# Mutating a helical minibinder against a streptococcal Activator of Hsp90 ATPase 1 family protein

The starting design was a 92-residue helical minibinder that lay against its target mainly through helices 1 and 4. The target was an Activator of Hsp90 ATPase 1 family protein from Streptococcus ferus. All structures here were modelled, and each verdict on binding is a prediction from the computed interface, with nothing measured.

Target sequence: MKINIASKDQFYNLSIQYEVDENVDEVWQLIATNSGFAKWFPELKIEDRADQKVLVFEMADFREEMTVRSYSPQRQIAYDWAGATITFTIEEIARGSQLVFEERIPKHFGNEFSTPSKDMAGWLVQNECLSHLLNGEKLPEVKKLQQKWESYVQSHIGDGN

Starting binder: GPRPLTPELVREIERRIERLIEAMARRAGKSVEDPEMQEDKRALLEALERARREGSAERFLKALRDLADSQLVGMAAYHIAREQGLIEEEEQ

Co-folded model of the target and the binder:
């Protein structure tokens, strides 16, 4: 994965880019449909409302609805994420697809339980899981990956210690 | 200010702990009976009991933050703390 973390104004911008052998249809089915979410991010679902889609996050007793900002099959899904913005973009390449993930996250995001570095690290973990699934590999152990990526992000933005 | 840890509030928090552990186990691909899941549950329940005896949620909130080692568990942990009146409505 090619990773870039930038700091500008009141935001951090995380970019994660990687290539997979699967075509754009297969990538789309995994990242942007409910059957796909069940495989890599089971707390998420897309639901239809009157004239928009919402992303529903549900874990334990917590449920939150967030606006889907873009839903262009096989090309792009984007949504609100608790004050941040998440974007996945898919491009066709000679042998499969290129997946580009972006998070634009406020520097004041979160609270004492969730920080910008913890959230960006979580998305690095999720994209590593996506890469494994798209390559037919076993899912990694997420707890150790979270610690690794959190240390990595903190070293680039300085908010952890 | 924060709600006192009455027996009713403690029972409600215990139910939310159960649901949180179940969700964490499912996310990890583990049974709730897995030793790691049971240890996390025990640590939270012990911290809650200490907080009740001390008359302060501080030890429970610390244990909950320590357990919140990912973005998703952190979001769920914050919900428990806020909805049960253990912290103020908004961080400062």
């Amino acid at each position: 994965m090619k990773i870039n973390i930038a700091s500008k104004d009141q935001f951090y911008n995380l970019s994660i880019q990687y290539e997979v052998d699967e075509n754009v249809d297969e990538v789309w089915q995994l990242i942007a449909t409910n059957s796909g979410f069940a495989k890599w991010f089971p707390e998420l679902k897309i639901e239809d409302r009157a004239d928009q889609k919402v992303l529903v996050f549900e874990m334990a007793d917590f449920r939150e609805e967030m606006t889907v900002r873009s839903y262009s099959p096989q090309r792009q899904i984007a949504y609100d994420w608790a004050g941040a913005t998440i974007t996945f973009t898919i491009e066709e390449i000679a042998r499969g697809s290129q997946l580009v993930f972006e998070e634009r996250i406020p520097k004041h995001f979160g609270n004492e339980f969730s920080t910008p570095s913890k959230d960006m690290a979580g998305w690095l973990v999720q994209n590593e899981c996506l890469s494994h699934l798209l390559n037919g590999e076993k899912l990694p152990e997420v707890k150790k990956l979270q610690q690794k990526w959190e240390s990595y992000v903190q070293s680039h933005i300085g908010d952890g210690n | 200010g924060p709600r006192p840890l009455t027996p009713e509030l403690v029972r409600e928090i215990e139910r939310r702990i159960e649901r949180l552990i179940e969700a964490m186990a499912r996310r990890a691909g583990k049974s709730v009976e897995d030793p790691e899941m049971q240890e996390d549950k025990r640590a939270l329940l012990e911290a809650l009991e200490r907080a009740r005896r001390e008359g302060s949620a501080e030890r429970f909130l610390k244990a909950l933050r320590d357990l919140a080692d990912s973005q998703l568990v952190g979001m769920a942990a914050y919900h428990i703390a806020r909805e049960q009146g253990l912290i103020e409505e908004e961080e400062q």

On binder helix 4, L72 and M75 sat in an aromatic patch formed by target F41, F57, F62 and W81, while Q71 hydrogen-bonded to target D119. Binder L64, R65, A77, Y78 and A81 gathered around target F113. From helix 1, A23 rested on target M59 and A60, R16 and R19 paired with target D61, and R27 reached target E43 and Q126. Binder E36 and D69 formed salt bridges with target K143.

Each mutant was compared with the reference, meaning the best design up to that point. Mutations always refer to the binder.

## 1. L20→W + A76→M

Computed binding went down for this pair. On helix 1, L20 had only grazed target A60, and the tryptophan found no lasting contact. On helix 4, methionine met target M59 just as alanine had. Meanwhile, binder R27 lost its hydrogen bond to target Q126, and binder M75 left target F62. The extra bulk may have nudged the helices out of position without gaining a new partner.

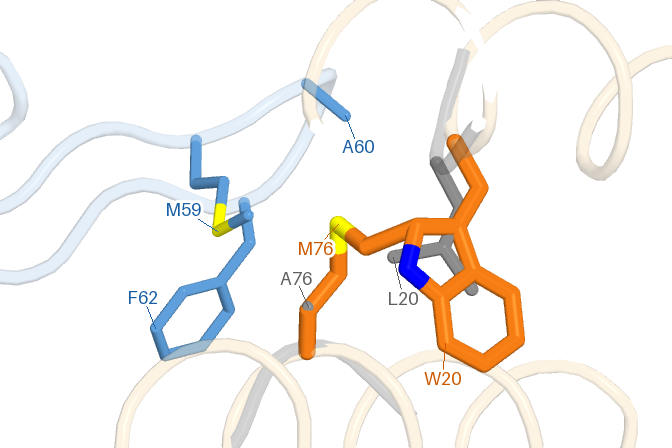
L20→W and A76→M beside target M59, A60 and F62, with old side chains gray, new ones orange and target residues blue. Throughout, dashed lines are the polar contacts of just the one model drawn; a bond that most other predictions lack is treated as absent in the text.

## 2. E91→Q

The calculation was essentially indifferent to this mutation. E91, in the C-terminal tail, had brushed target E112, and glutamine made no steady contact. Removing a negative charge near another might have helped, but the residue was probably too peripheral to matter. The starting design remained the reference.

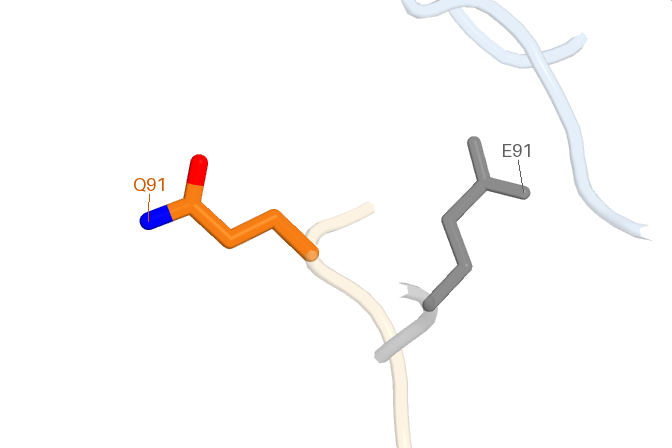
E91→Q with the old binder laid onto the new pose and no target residue close enough to draw.

## 3. L20→D + A23→I + V73→N

This mutant was strongly disfavored by the calculation. It could not be placed on the target with confidence, so its contacts are unknown. In the reference, A23 fitted against target M59 and A60, with L20 and V73 at the fringe of the same patch. Branched isoleucine may have crowded that spot, or aspartate and asparagine may have been too polar for their surroundings.

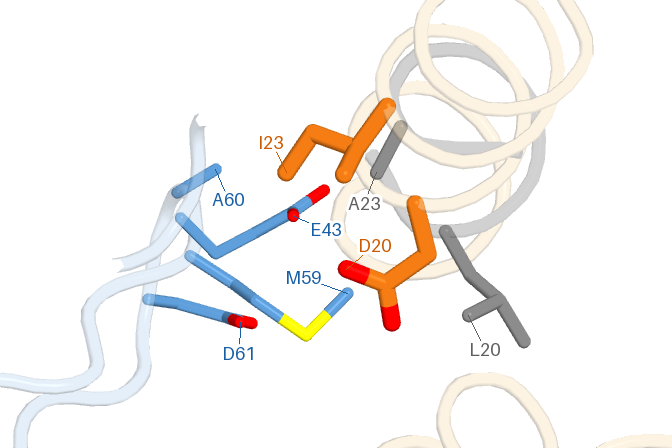
A23→I and L20→D with target E43, M59, A60 and D61.

## 4. L20→K + L64→A + Q71→H

By the score, this combination was far inferior. Again the model gave no reliable binding position. The mutations put a charge at position 20, trimmed the helix 3 leucine that had leaned on target F113, and replaced the glutamine that had hydrogen-bonded to target D119. Any of these could have contributed.

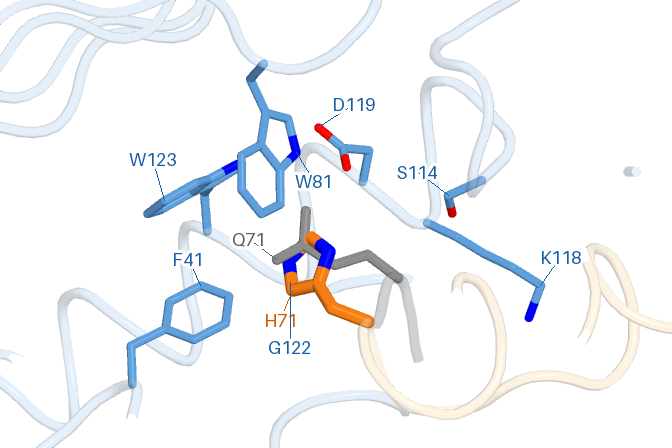
Q71→H among target F41, W81, K118, D119, G122 and W123.

## 5. R27→M + Q71→F + I87→E

The modelled interaction got weaker with these mutations. The placement was uncertain, leaving only the old contacts to reason from. Methionine could not reproduce R27's salt bridge to target E43, phenylalanine could not make Q71's hydrogen bonds, and position 87 brought a negative charge to a site that had been near target E112. The result did not identify which change was costly.

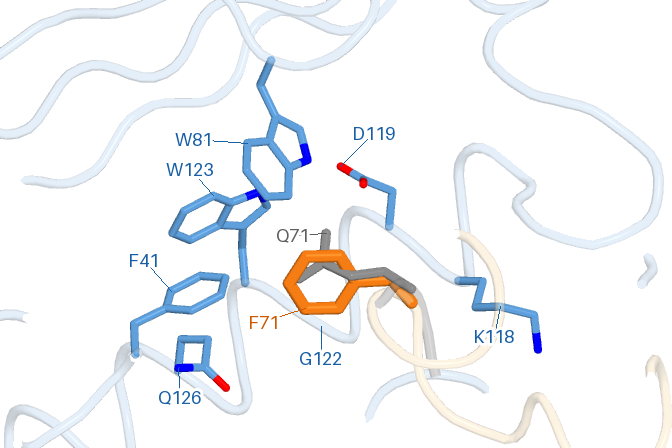
Q71→F with target F41, W81, K118, D119, G122, W123 and Q126.

## 6. P2→L + I80→L

This pair was computed to be favorable, and it became the reference. Neither position, one at the N-terminus and one on helix 4, held a steady target contact before or after. Elsewhere, binder R16 settled against target D61 and binder L20 against target A60. Leucine generally suits a helix better than isoleucine, so an indirect effect is plausible, but the contacts do not really explain the gain.

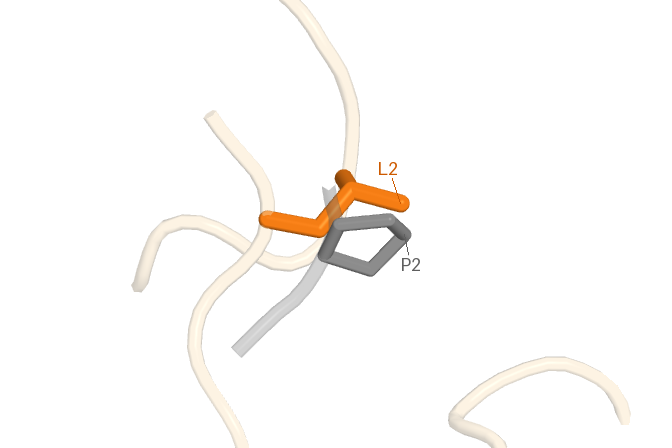
P2→L, with no target residue near enough to be shown.

## 7. R27→Q + Y78→E + E90→Q

The calculation disfavored this mutant. R27 had formed a salt bridge with target E43 and a hydrogen bond with target Q126, whereas the shorter, neutral glutamine only skimmed target E43 and M59. On helix 4, E78 stayed against target N111 and F113 and added a hydrogen bond to N111, which Q90 in the tail also touched lightly. These additions apparently did not repay the loss of the arginine, the aromatic ring or both.

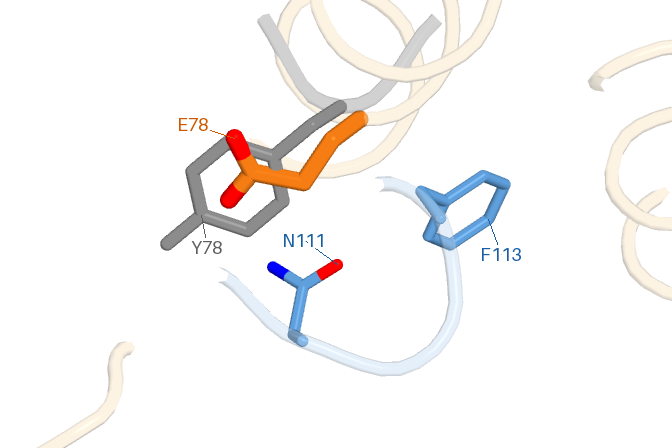
Y78→E next to target N111 and F113.

## 8. L72→F + A77→I

Computed binding fell sharply with these helix 4 mutations. F72 kept leucine's partners, target F41, F57 and W81, and also reached target Q126. I77 stayed on target F113. Binder L20 and V73 gained contact with target M59, and binder A76 with target F62. However, binder M75 came off target F57, A23 came off target A60, and D69 lost its salt bridge to target K143. The larger side chains probably forced a poorer fit, despite the new contacts.

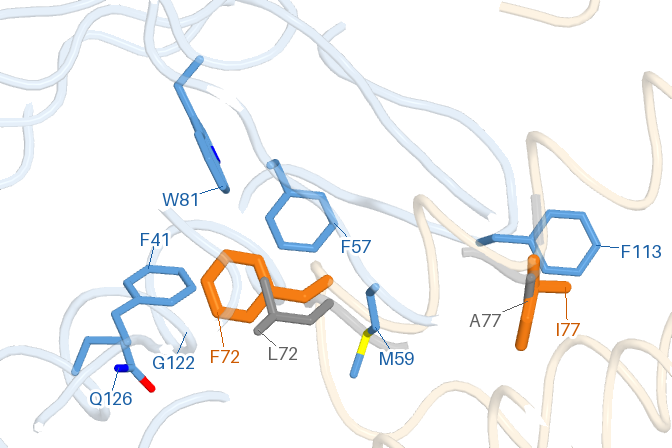
L72→F and A77→I against target F41, F57, M59, W81, F113 and Q126.

## 9. G74→A

The modelled interaction got stronger with this single mutation, which was carried forward. Glycine had hardly reached target F113, while alanine's methyl group rested against it. Binder Q71 gained contact with target F109 but lost hydrogen bonding to target D119, and binder S70 left target Q146. The methyl probably filled a small gap, and alanine should also have steadied helix 4 more than flexible glycine did.

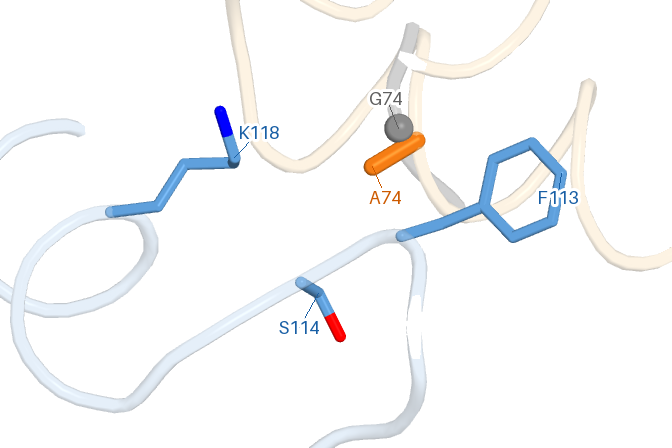
G74→A near target F113, S114 and K118.

## 10. M24→V + L61→K + R65→W

These mutations were computed to be highly unfavorable. On helix 3, W65 gave up arginine's salt bridge to target E112 and spread across target E112, F113 and K118. K61 took over that salt bridge and contacted target F113. On helix 1, V24 lost methionine's slight touch on target M59. The contacts give little reason for so large a drop, though the changes may have disturbed packing between the binder's own helices.

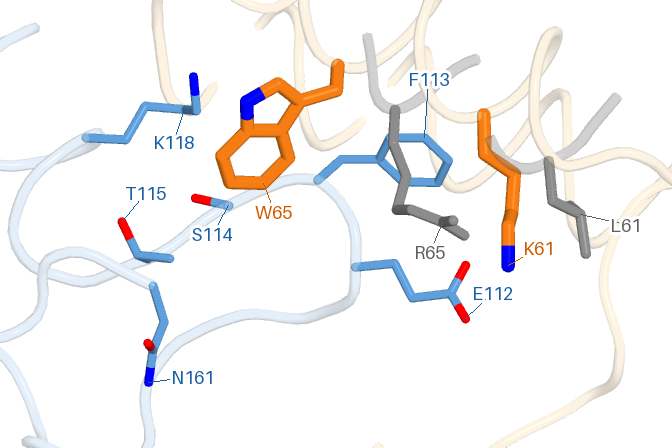
R65→W and L61→K facing target E112, F113, S114, T115 and K118.

## 11. R19→H + Q71→F + V73→A

This mutant was superior by the score and became the reference. Q71 had been lying against target F109 and D119. The phenylalanine nestled among target F41, W81, K118, D119, G122, W123 and Q126, a partly aromatic pocket well suited to a ring. H19 replaced a salt bridge to target D61 with a hydrogen bond, and A73, like valine, only grazed target M59.

Elsewhere, binder A74 now met target K118 and D69 met target K143, while binder R16 lost its salt bridge to target D61 and A68 its backbone hydrogen bond to target K118. Filling the pocket is the likeliest source of the gain, but it was not isolated. Q71→F had also appeared in the weaker mutant 5, so its companions or the background evidently mattered.

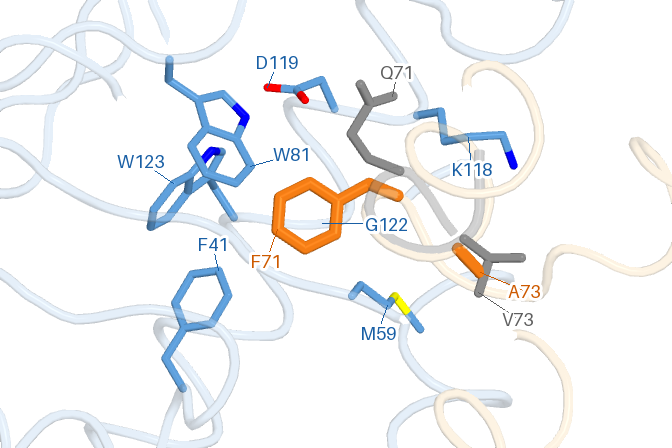
Q71→F and V73→A with target F41, M59, W81, K118, D119, G122 and W123.

## 12. D69→R

With this charge reversal, computed binding went down steeply. D69, in the loop before helix 4, had lain against target K143. The binder now adopted a different pose, with R69 against target F57, M66 and W81 and salt-bridged to target E64. Repulsion from the target lysine may have discouraged the original arrangement.

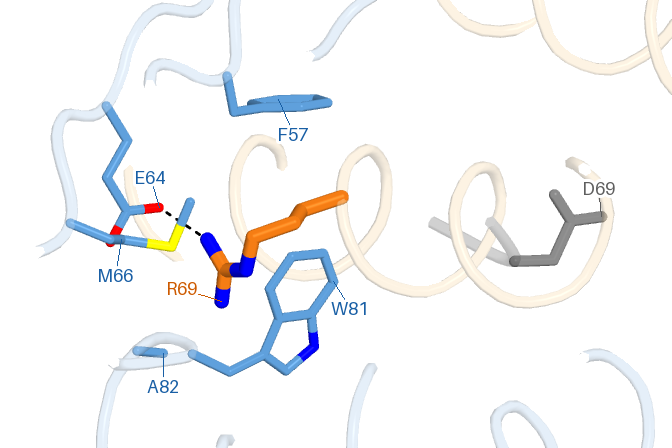
D69→R with target F57, E64, M66, W81 and A82, the old binder laid onto the new pose.

## 13. A81→M

Computed binding stayed about level, and the reference was kept. Late in helix 4, A81 had only a faint contact with target F113, and methionine had no steady one. Binder D69 gained a backbone hydrogen bond to target K118, and binder A76 and L80 reached target F62 and D61, respectively. Binder E36 lost its salt bridge to target K143. These shifts may simply have offset one another.

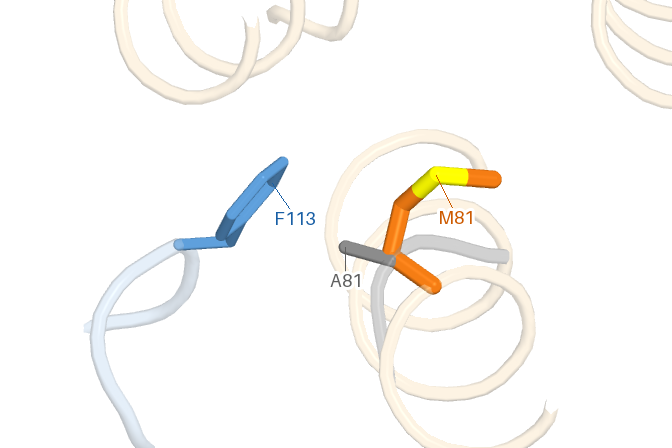
A81→M shown with target F113.

## 14. F71→Q + L72→I

This pair was inferior to the reference by the score. Glutamine restored the hydrogen bonds to target D119 but gave up target F41, K118, W123 and Q126. Isoleucine kept target F41 and F57 and picked up M59, while losing E43 and W81. Binder R16 regained its salt bridge, but R27 lost its hydrogen bond to target Q126. The recovered polar bonds seemingly could not compensate for poorer filling of the aromatic patch.

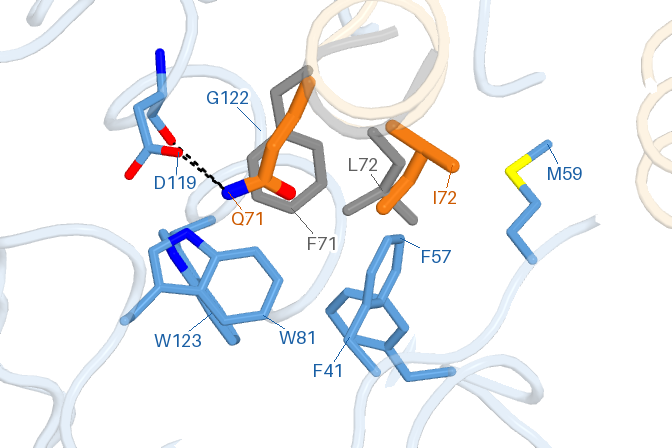
F71→Q and L72→I amid target F41, F57, M59, W81, D119, G122 and W123.

## 15. F71→Q + A73→V + A74→G

The modelled interaction became much weaker with these reversions. Q71 touched only target D119 and G122, G74 lost alanine's contact with target K118, and V73 remained marginal to target M59. Binder R16 again formed its salt bridge to target D61, yet helix 4 had given up much of its packing. This agreed with the benefit of alanine in mutant 9 and was consistent with a role for the ring at 71.

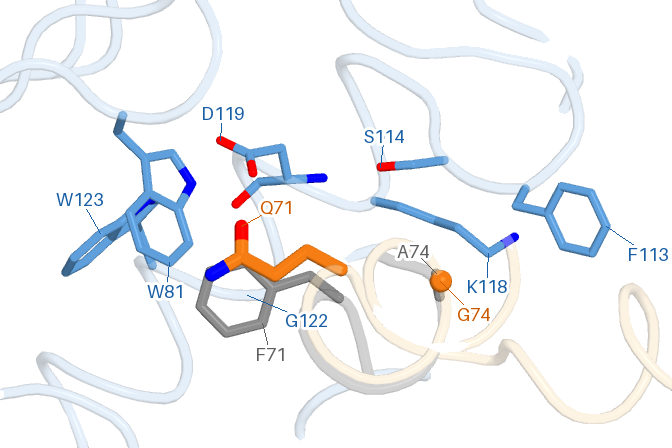
F71→Q and A74→G with target W81, F113, K118, D119, G122 and W123.

## The final design and what the target wants

The best design was mutant 11, carrying P2→L + R19→H + Q71→F + V73→A + G74→A + I80→L. It was far superior to the start by the score, and its interface was predicted with confidence.

Final binder: GLRPLTPELVREIERRIEHLIEAMARRAGKSVEDPEMQEDKRALLEALERARREGSAERFLKALRDLADSFLAAMAAYHLAREQGLIEEEEQ

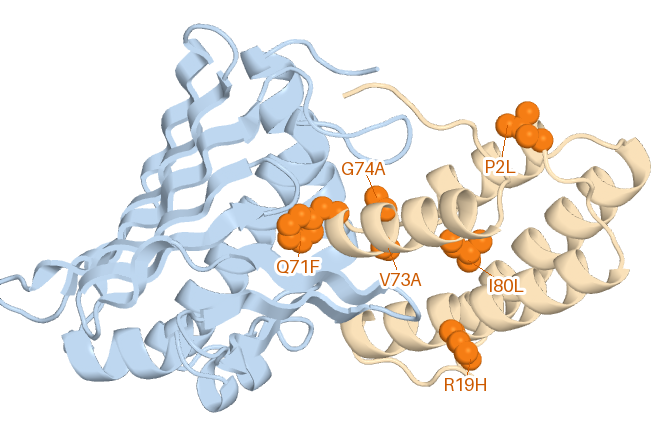
The whole final complex, with the target pale blue, the binder pale orange and side chains that differ from the start as orange spheres.

The predictions favor a closely fitted, hydrophobic helix 4. Phenylalanine at binder position 71 occupies the pocket lined by target F41, W81 and W123, with leucine at 72 and methionine at 75 covering the neighboring aromatics. Alanine is preferred to glycine at 74, the only gain traced to a single mutation. Binder L64, R65, A77 and Y78 surround target F113.

Around this core, the favored design keeps a small residue at binder position 23 against target M59 and A60, arginine at 27 for target E43 and Q126, and a hydrogen-bonding residue at 19 for target D61. Acidic binder residues at 36 and 69 face target K143.

The clearest thing to avoid is arginine at 69. The predictions also discourage extra bulk at 23, 72, 76 and 77, charge or tryptophan at 20, and loss of the arginine at 27, although these changes were only tried in combinations. The substitutions at 81 and 91, on the edge of the interface, made little computed difference.